# Replacements in a nanobody directed at osmotically inducible protein C

The target was bacterial osmotically inducible protein C.

Target sequence: MRITATVRQESTRRDVAVETDGRRTDLALPAVNGGELLASALATCFVNDLFREAPAHDVTVDAVRVTVEAQFGGRGEPARALSYSVHVESGDDPVRVAALVRATDAVAEVHNTLRPALPVTLTDVRIGSA

Starting nanobody, numbered sequentially along the chain: QVQLVESGGGLVQPGGSLRLSCAASGRGFRDYIINWVRQPPGKGLEWVSGIEGKRGWRTYADSVEGRFTIIRDNDKKMVYLQMTSLKTEDTAVYYCARTTEDDLELKYEGQGTQVTVSS

This is the structural model for those sequences.
């Protein structure tokens, strides 16, 4: 799978397109900077991976919210760390749901892509019943 | 093999605070996930919170989020449950229980510690 992203800026007008294996999609991304997109990518990856991993843990995920915090330094400096928290709603055993969340962190592709360069840390997990 | 002993329960008024302790003895404490579970009067066991030994990840049930904090000290082989803003619904016998990544069955052998929240 090959992904290409193109951003064209003309004055205040921004056009964003993503191409995956030849299929093109235009994205409506109002006033979002690169750091916001990075945090969003981690959150999106975790949500998708949680649903992917859930069947193997015999868990039905009724709802999930992922919040990512990124802390950047001054001009030109990289993020110093990324942390995230997860809230899962499920009618299944909360011990099993917690195990699913831990397993998902281990296999999250965007998280693992960044971890050679900076910490990406799961800091808080909440589990509610459906 | 780890044995767990709970303490720190008591009688408190609604809105009050209490800290429960779970003292571990034996070997391999760092390999266990330590959980707090509770049994309200006449009801079944309810999972409350868990904390992992390796990465220290903390997990909470929605019913206690924002009011309870689980804390782990691997050097002292202690886990604590700091409870604040207590409600009458928090009245229960509290147990600490162990699980591992490979065995998710809650294992506890202590007598538990009684928490009573009453005006």
């Amino acid at each position: 799978m090959r992904i290409t992203a193109t951003v064209r800026q003309e004055s205040t007008r921004r056009d964003v397109a993503v191409e995956t294996d030849g299929r093109r999609t235009d994205l409506a991304l109002p006033a979002v900077n690169g750091g916001e997109l990075l945090a969003s990518a981690l959150a999106t990856c975790f949500v998708n991976d949680l649903f992917r991993e859930a069947p193997a843990h015999d868990v039905t995920v009724d709802a999930v919210r992922v919040t990512v915090e990124a802390q950047f330094g001054g001009r030109g400096e990289p993020a110093r760390a990324l942390s995230y928290s997860v809230h899962v709603e499920s009618g299944d055993d909360p011990v099993r749901v917690a195990a699913l969340v831990r397993a998902t962190d281990a296999v999250a592709e965007v998280h693992n892509t960044l971890r050679p360069a900076l910490p990406v840390t799961l800091t808080d997990v909440r589990i509610g019943s459906a | 093999q780890v044995q767990l002993v709970e303490s720190g329960g008591g009688l408190v008024q609604p809105g009050g605070s209490l800290r429960l302790s779970c003292a571990a003895s034996g070997r391999g404490f760092r390999d266990y996930i330590i959980n707090w579970v509770r049994q309200p009067p006449g009801k079944g066991l309810e999972w409350v919170s868990g904390i992992e030994g390796k990465r220290g990840w903390r997990t909470y049930a929605d019913s206690v989020e924002g009011r309870f904090t689980i804390i782990r000290d691997n050097d002292k082989k202690m886990v604590y449950l700091q409870m604040t803003s207590l409600k009458t619904e928090d009245t229960a016998v509290y147990y600490c229980a162990r699980t591992t990544e490979d065995d998710l069955e809650l294992k506890y052998e202590g007598q538990g510690t009684q928490v009573t929240v009453s005006s």

All structures and effects on binding were computed predictions, not measurements.

## T59L

Binder T59, which rested against target A98, V125 and I127, was replaced with leucine. The model suggested that T59L did not affect recognition of the target, so the starting nanobody remained the parent sequence, the best design so far. Leucine kept the contacts with A98 and V125 but lost I127. Its extra hydrophobic bulk apparently brought no better fit.

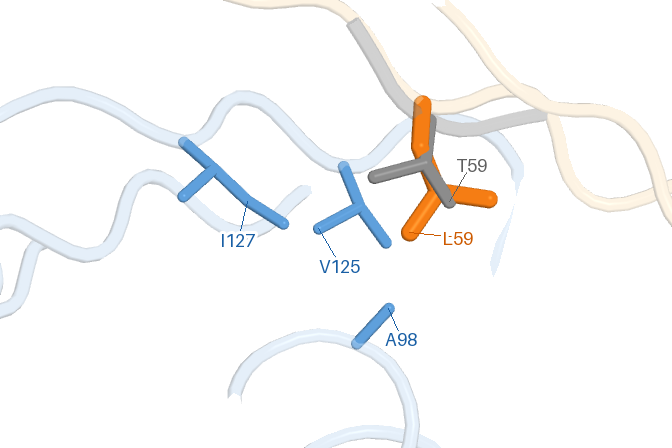
T59L is shown with target A98, V125 and I127, with the old side chain gray, the new one orange and target residues blue. The close-ups each come from a single predicted structure, whose polar contacts are dashed; the discussion ignores those that don't recur across predictions.

## I33Q and T59V

Binder I33, which grazed target R102, became glutamine, while T59, against target A98, V125 and I127, became valine. In a word, the predicted effect was neutral, and neither replacement was kept. Q33 still only brushed R102, and V59 retained all three neighbors, although binder W47 lost contact with target V95. Valine resembles threonine in shape but lacks its hydroxyl, so that group probably contributed little.

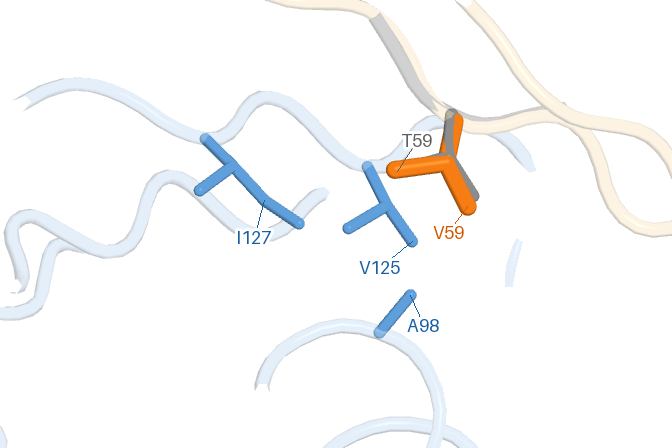
T59V is shown with target A98, V125 and I127.

## W57V and R58Y

Binder W57 lay against target R102, D105 and L122 and hydrogen-bonded to the L122 backbone, while R58 made a backbone hydrogen bond with target V125. Per the model, replacing them with valine and tyrosine probably did not alter affinity, and the parent sequence stood.

V57 kept R102 and L122 but gave up D105 and the hydrogen bond. Y58 preserved the bond to V125, lay against target T123 and D124, and hydrogen-bonded to the T123 backbone. Target R102 also gained a contact with binder E52 and a salt bridge with binder E101. Gains and losses may have canceled.

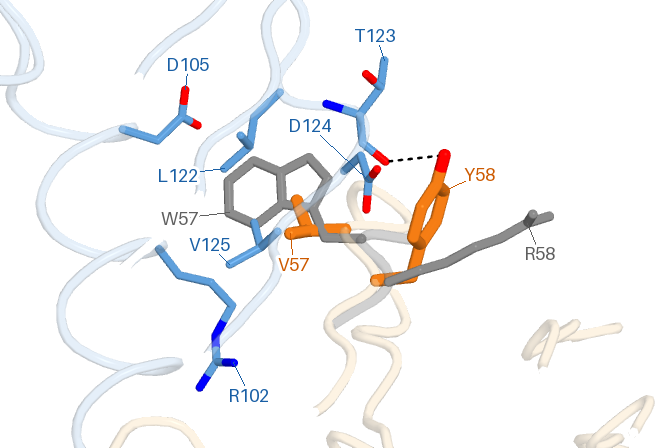
W57V and R58Y are shown with target R102, D105, L122, T123, D124 and V125.

## R55K, E101D and D102E

These three replacements each conserved charge. Binder R55 formed a salt bridge with target D105, whereas binder E101 and D102 had no steady partners on the target. For this variant, predicted association was favored over the parent sequence, and all three were carried forward.

D101 formed a salt bridge with target R102, while K55 and E102 made no lasting contact. Binder D62 also no longer sat near the like-charged target E89. The shorter acid at 101 may have placed its charge better, although no replacement was tested alone.

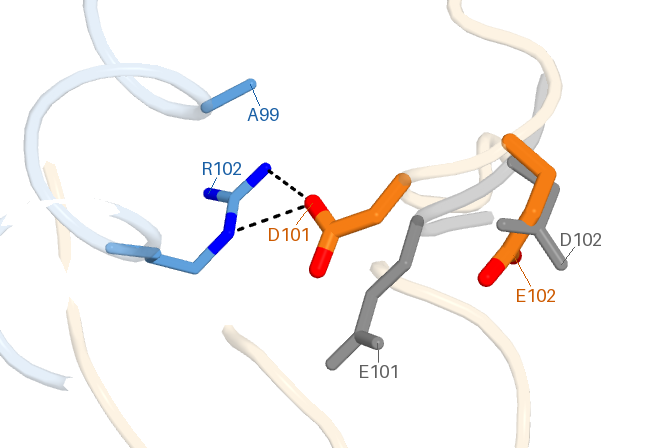
Binder E101D and D102E are shown with target A99 and R102.

## I33V, T59L and D101A

In the new parent sequence, binder I33 leaned on target R102, T59 touched target A98, V125 and I127, and D101 paired with R102. The model suggested that I33V, T59L and D101A together greatly hindered recognition, and they were discarded. No reliable binding arrangement emerged, so new contacts could not be assigned. Because T59L had been neutral earlier, weakened support around R102 was a plausible cause.

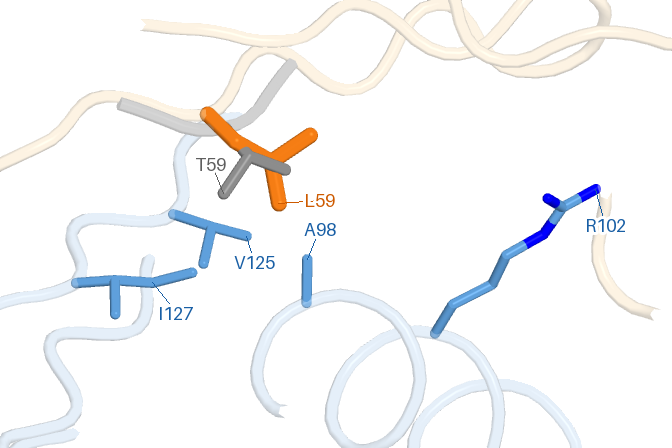
T59L is shown with target A98, R102, V125 and I127.

## T99Y

Binder T99, which only brushed target V95, was replaced with tyrosine. The prediction, in brief, was far worse, and threonine stayed. The model could not place this variant on the target with confidence. An aromatic ring may have been too large here, since a light contact need not mean that there is space to fill.

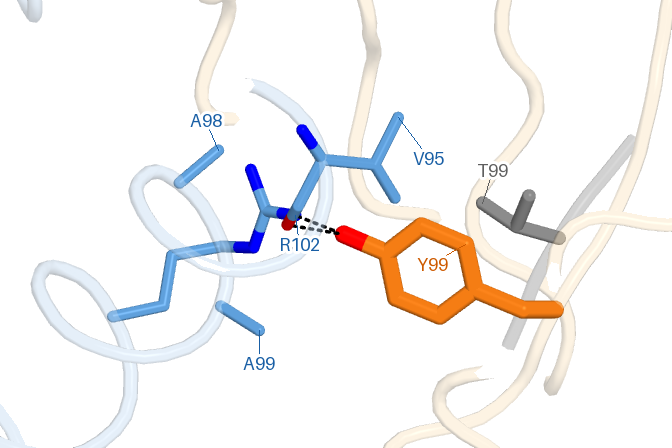
Binder T99Y is shown with target V95, A98, A99 and R102.

## W57F

Binder W57, lying against target R102, D105 and L122, became phenylalanine. Per the model, W57F probably boosted affinity, and it entered the parent sequence. F57 touched the same three residues, while binder T59 lost contact with target I127. The smaller ring may have fitted more easily, but the contacts did not explain the gain.

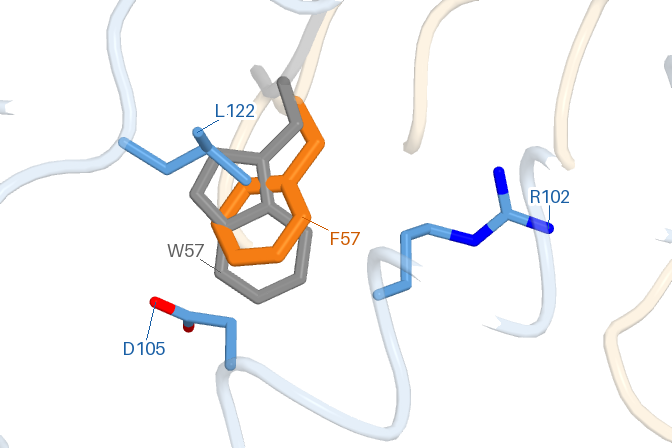
W57F is shown with target R102, D105 and L122.

## F57S and T99L

Serine replaced binder F57, which contacted target R102, D105 and L122, and leucine replaced T99, which skimmed target V95. Predicted association was strongly disfavored relative to the parent sequence, which was retained. The model gave no dependable complex. Serine may have removed needed hydrophobic surface, or leucine may have crowded position 99, as suspected for tyrosine. The variant could not separate these possibilities.

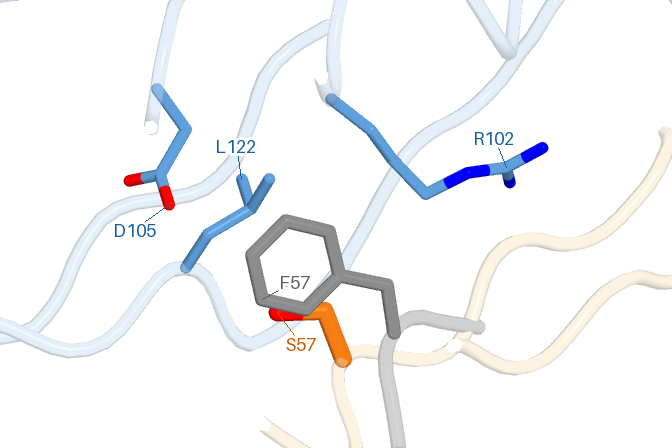
F57S is shown with target R102, D105 and L122.

## E52R

Binder E52, which rested against target R102, became arginine. The model suggested that E52R severely hindered recognition, and it was dropped. The variant had no convincing position on the target. The replacement would have put a long, positive side chain beside another arginine, making repulsion and crowding likely explanations.

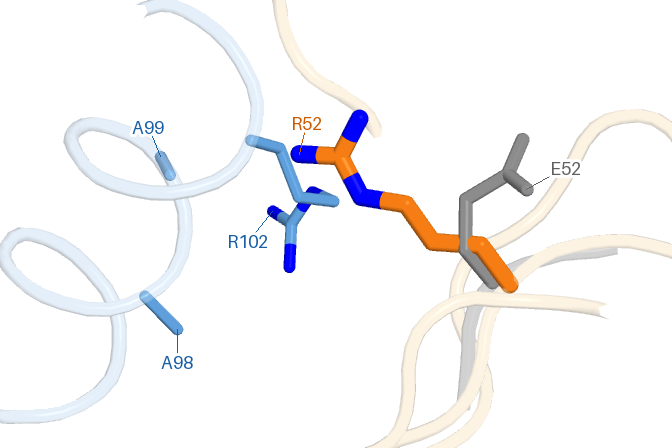
E52R, overlaid on the earlier design's pose, is shown with target A98, A99 and R102.

## E52D and F57V

Binder E52, against target R102, became aspartate, and F57, against target R102, D105 and L122, became valine. Summed up briefly, the predicted result was far better, and both replacements joined the parent sequence.

D52 still touched R102, while V57 kept only L122. Binder K55 gained a salt bridge with target D105, and binder R58 gained a backbone hydrogen bond with target T123. The smaller side chains may have let the binder settle against the target strand, although neither replacement could be credited alone.

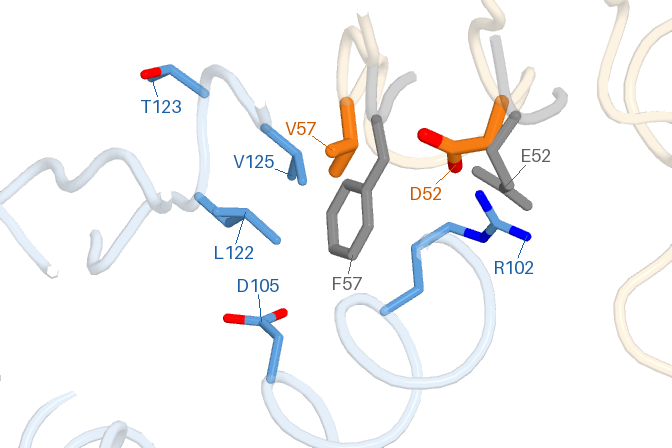
F57V and E52D are shown with target R102, D105, L122, T123 and V125.

## V57F and D101P

Binder V57, touching target L122, reverted to phenylalanine, and D101, paired with target R102, became proline. Per the model, the pair probably lowered affinity, and it was not kept.

F57 regained R102 and D105, but P101 made no steady contact. Binder R58 still hydrogen-bonded to the target T123 backbone, though no longer through its own backbone. The missing salt bridge, the altered strand pairing or both could have been responsible.

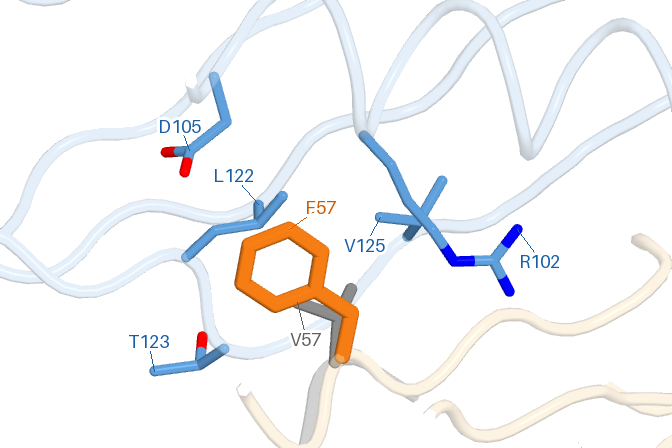
V57F is shown with target R102, D105, L122, T123 and V125.

## R58Y and T59V

By this stage, binder R58 made backbone hydrogen bonds with target T123 and V125 and a salt bridge with target D124. Binder T59 touched target A98 and V125. With R58Y and T59V, predicted association was heavily disfavored relative to the parent sequence, and both were set aside.

Y58 lay against T123 and D124 and kept the bond to V125, but lost the salt bridge and the bond to T123. V59 added target I127. The polar losses probably outweighed the added packing.

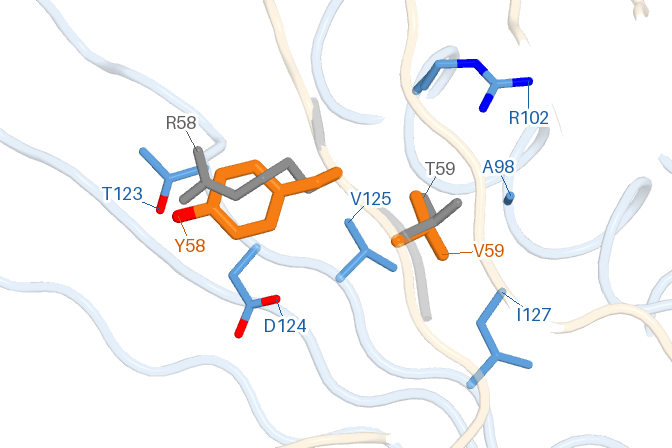
R58Y and T59V are shown with target A98, R102, T123, D124, V125 and I127.

## I33V

Binder I33, resting on target R102, was shortened to valine. The model suggested that I33V left recognition essentially unchanged, so isoleucine stayed. V33 only grazed R102, binder V57 picked up a contact with that arginine, and binder K55 approached the like-charged target R115. This tolerance pointed to D101A as the likeliest cause of the earlier loss with I33V, T59L and D101A, although the parent sequence had since changed.

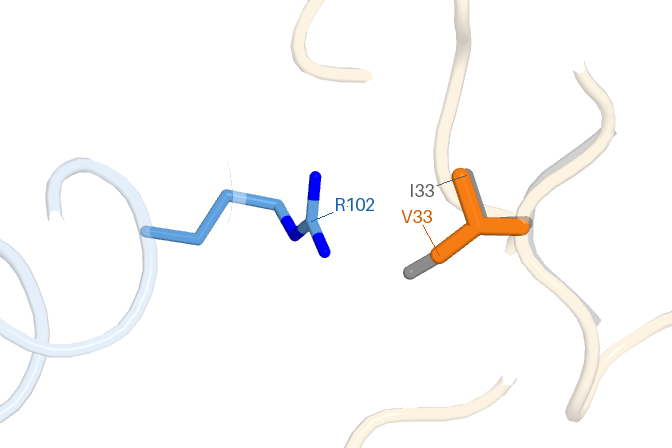
I33V is shown with target R102.

## L106F

Binder L106, in contact with target V95, became phenylalanine. In a word, the prediction was neutral, and leucine was retained. F106 touched V95 and found no additional partner, so either hydrophobic side chain seemed sufficient to cover this spot.

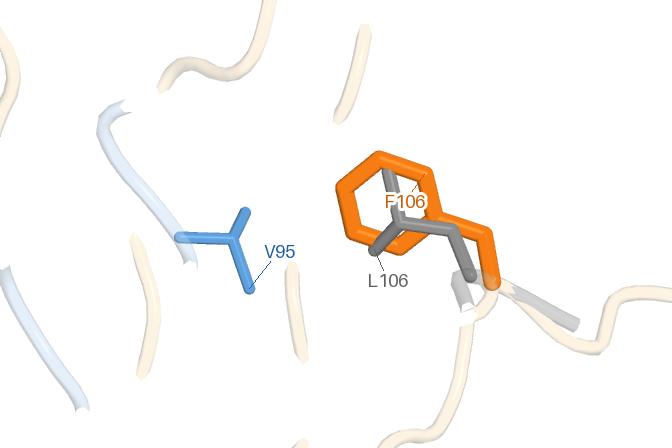
L106F is shown with target V95.

## R58Y

Tyrosine alone replaced binder R58, which had a salt bridge with target D124 and backbone bonds with target T123 and V125. Per the model, R58Y probably lowered affinity sharply, and arginine stayed.

Y58 again lay against T123 and D124 and kept only the bond to V125, while binder D62 lost its packing against target R126. R58Y was thus sufficient for a large predicted loss without T59V. It may have been tolerated earlier, alongside W57V, because the starting R58 had neither the salt bridge nor the T123 bond to lose.

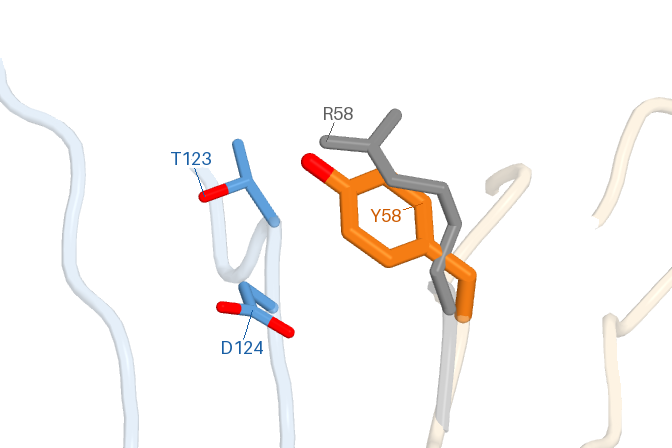
R58Y is shown with target T123 and D124.

## V57F and R58T

Binder V57, against target L122, became phenylalanine, and R58, bonded to target T123, D124 and V125, became threonine. Predicted association was strongly disfavored relative to the parent sequence, which remained unchanged.

F57 contacted target R102, D105 and L122, but T58 kept only the backbone bond to V125. Target D124 lost its salt bridge and now lay near binder E65, another acid. As with tyrosine, removing the positive charge at 58 was a likely cause, although F57 may have contributed.

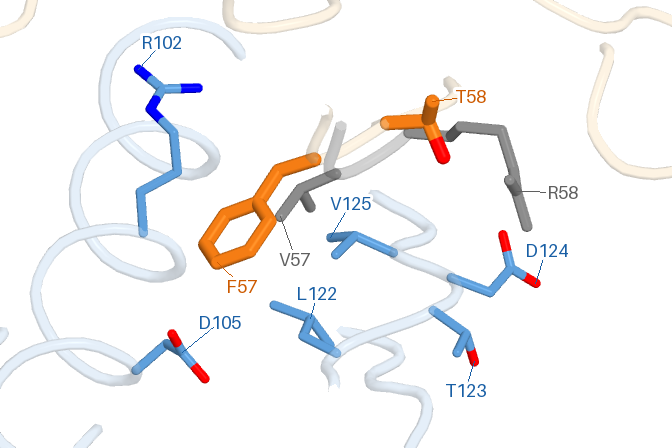
V57F and R58T are shown with target R102, D105, L122, T123, D124 and V125.

## E52D, R55K, W57V, E101D and D102E together

The best design overall carried these five replacements. It was predicted to be far better than the starting nanobody, and its interface was modeled with confidence.

Final sequence: QVQLVESGGGLVQPGGSLRLSCAASGRGFRDYIINWVRQPPGKGLEWVSGIDGKKGVRTYADSVEGRFTIIRDNDKKMVYLQMTSLKTEDTAVYYCARTTDEDLELKYEGQGTQVTVSS

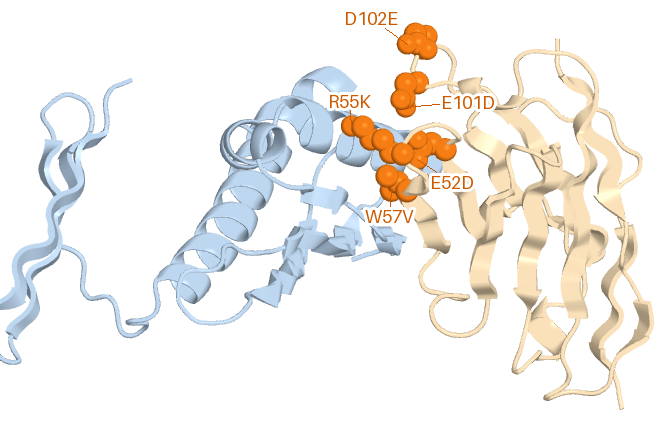
The whole final complex is shown with the target pale blue, the binder pale orange and the side chains that differ from the start as orange spheres.

## What the target wanted from a binder

The predictions favored backbone pairing of binder R58, Y60 and D62 with the target strand from T123 to I127. Complementary charges accompanied it: binder R58 met target D124, and binder D62 and E65 met target R126. At the target helix, they favored short acids at binder 52 and 101 around R102, with binder K55 opposite D105.

Hydrophobic contacts completed the modeled interface. Binder W47 and L104, neither of which was varied, covered the region around target V95, where binder 106 accepted leucine or phenylalanine. At binder 57, phenylalanine was favored over tryptophan, and valine did best in combination with D52. Binder 33 and 59 tolerated modest changes.

The predictions argued most directly against arginine at binder 52, tyrosine at binder 99, and tyrosine at 58 once R58 had paired with target D124. Combined replacements also suggested keeping binder 99 small, 57 hydrophobic and 101 acidic.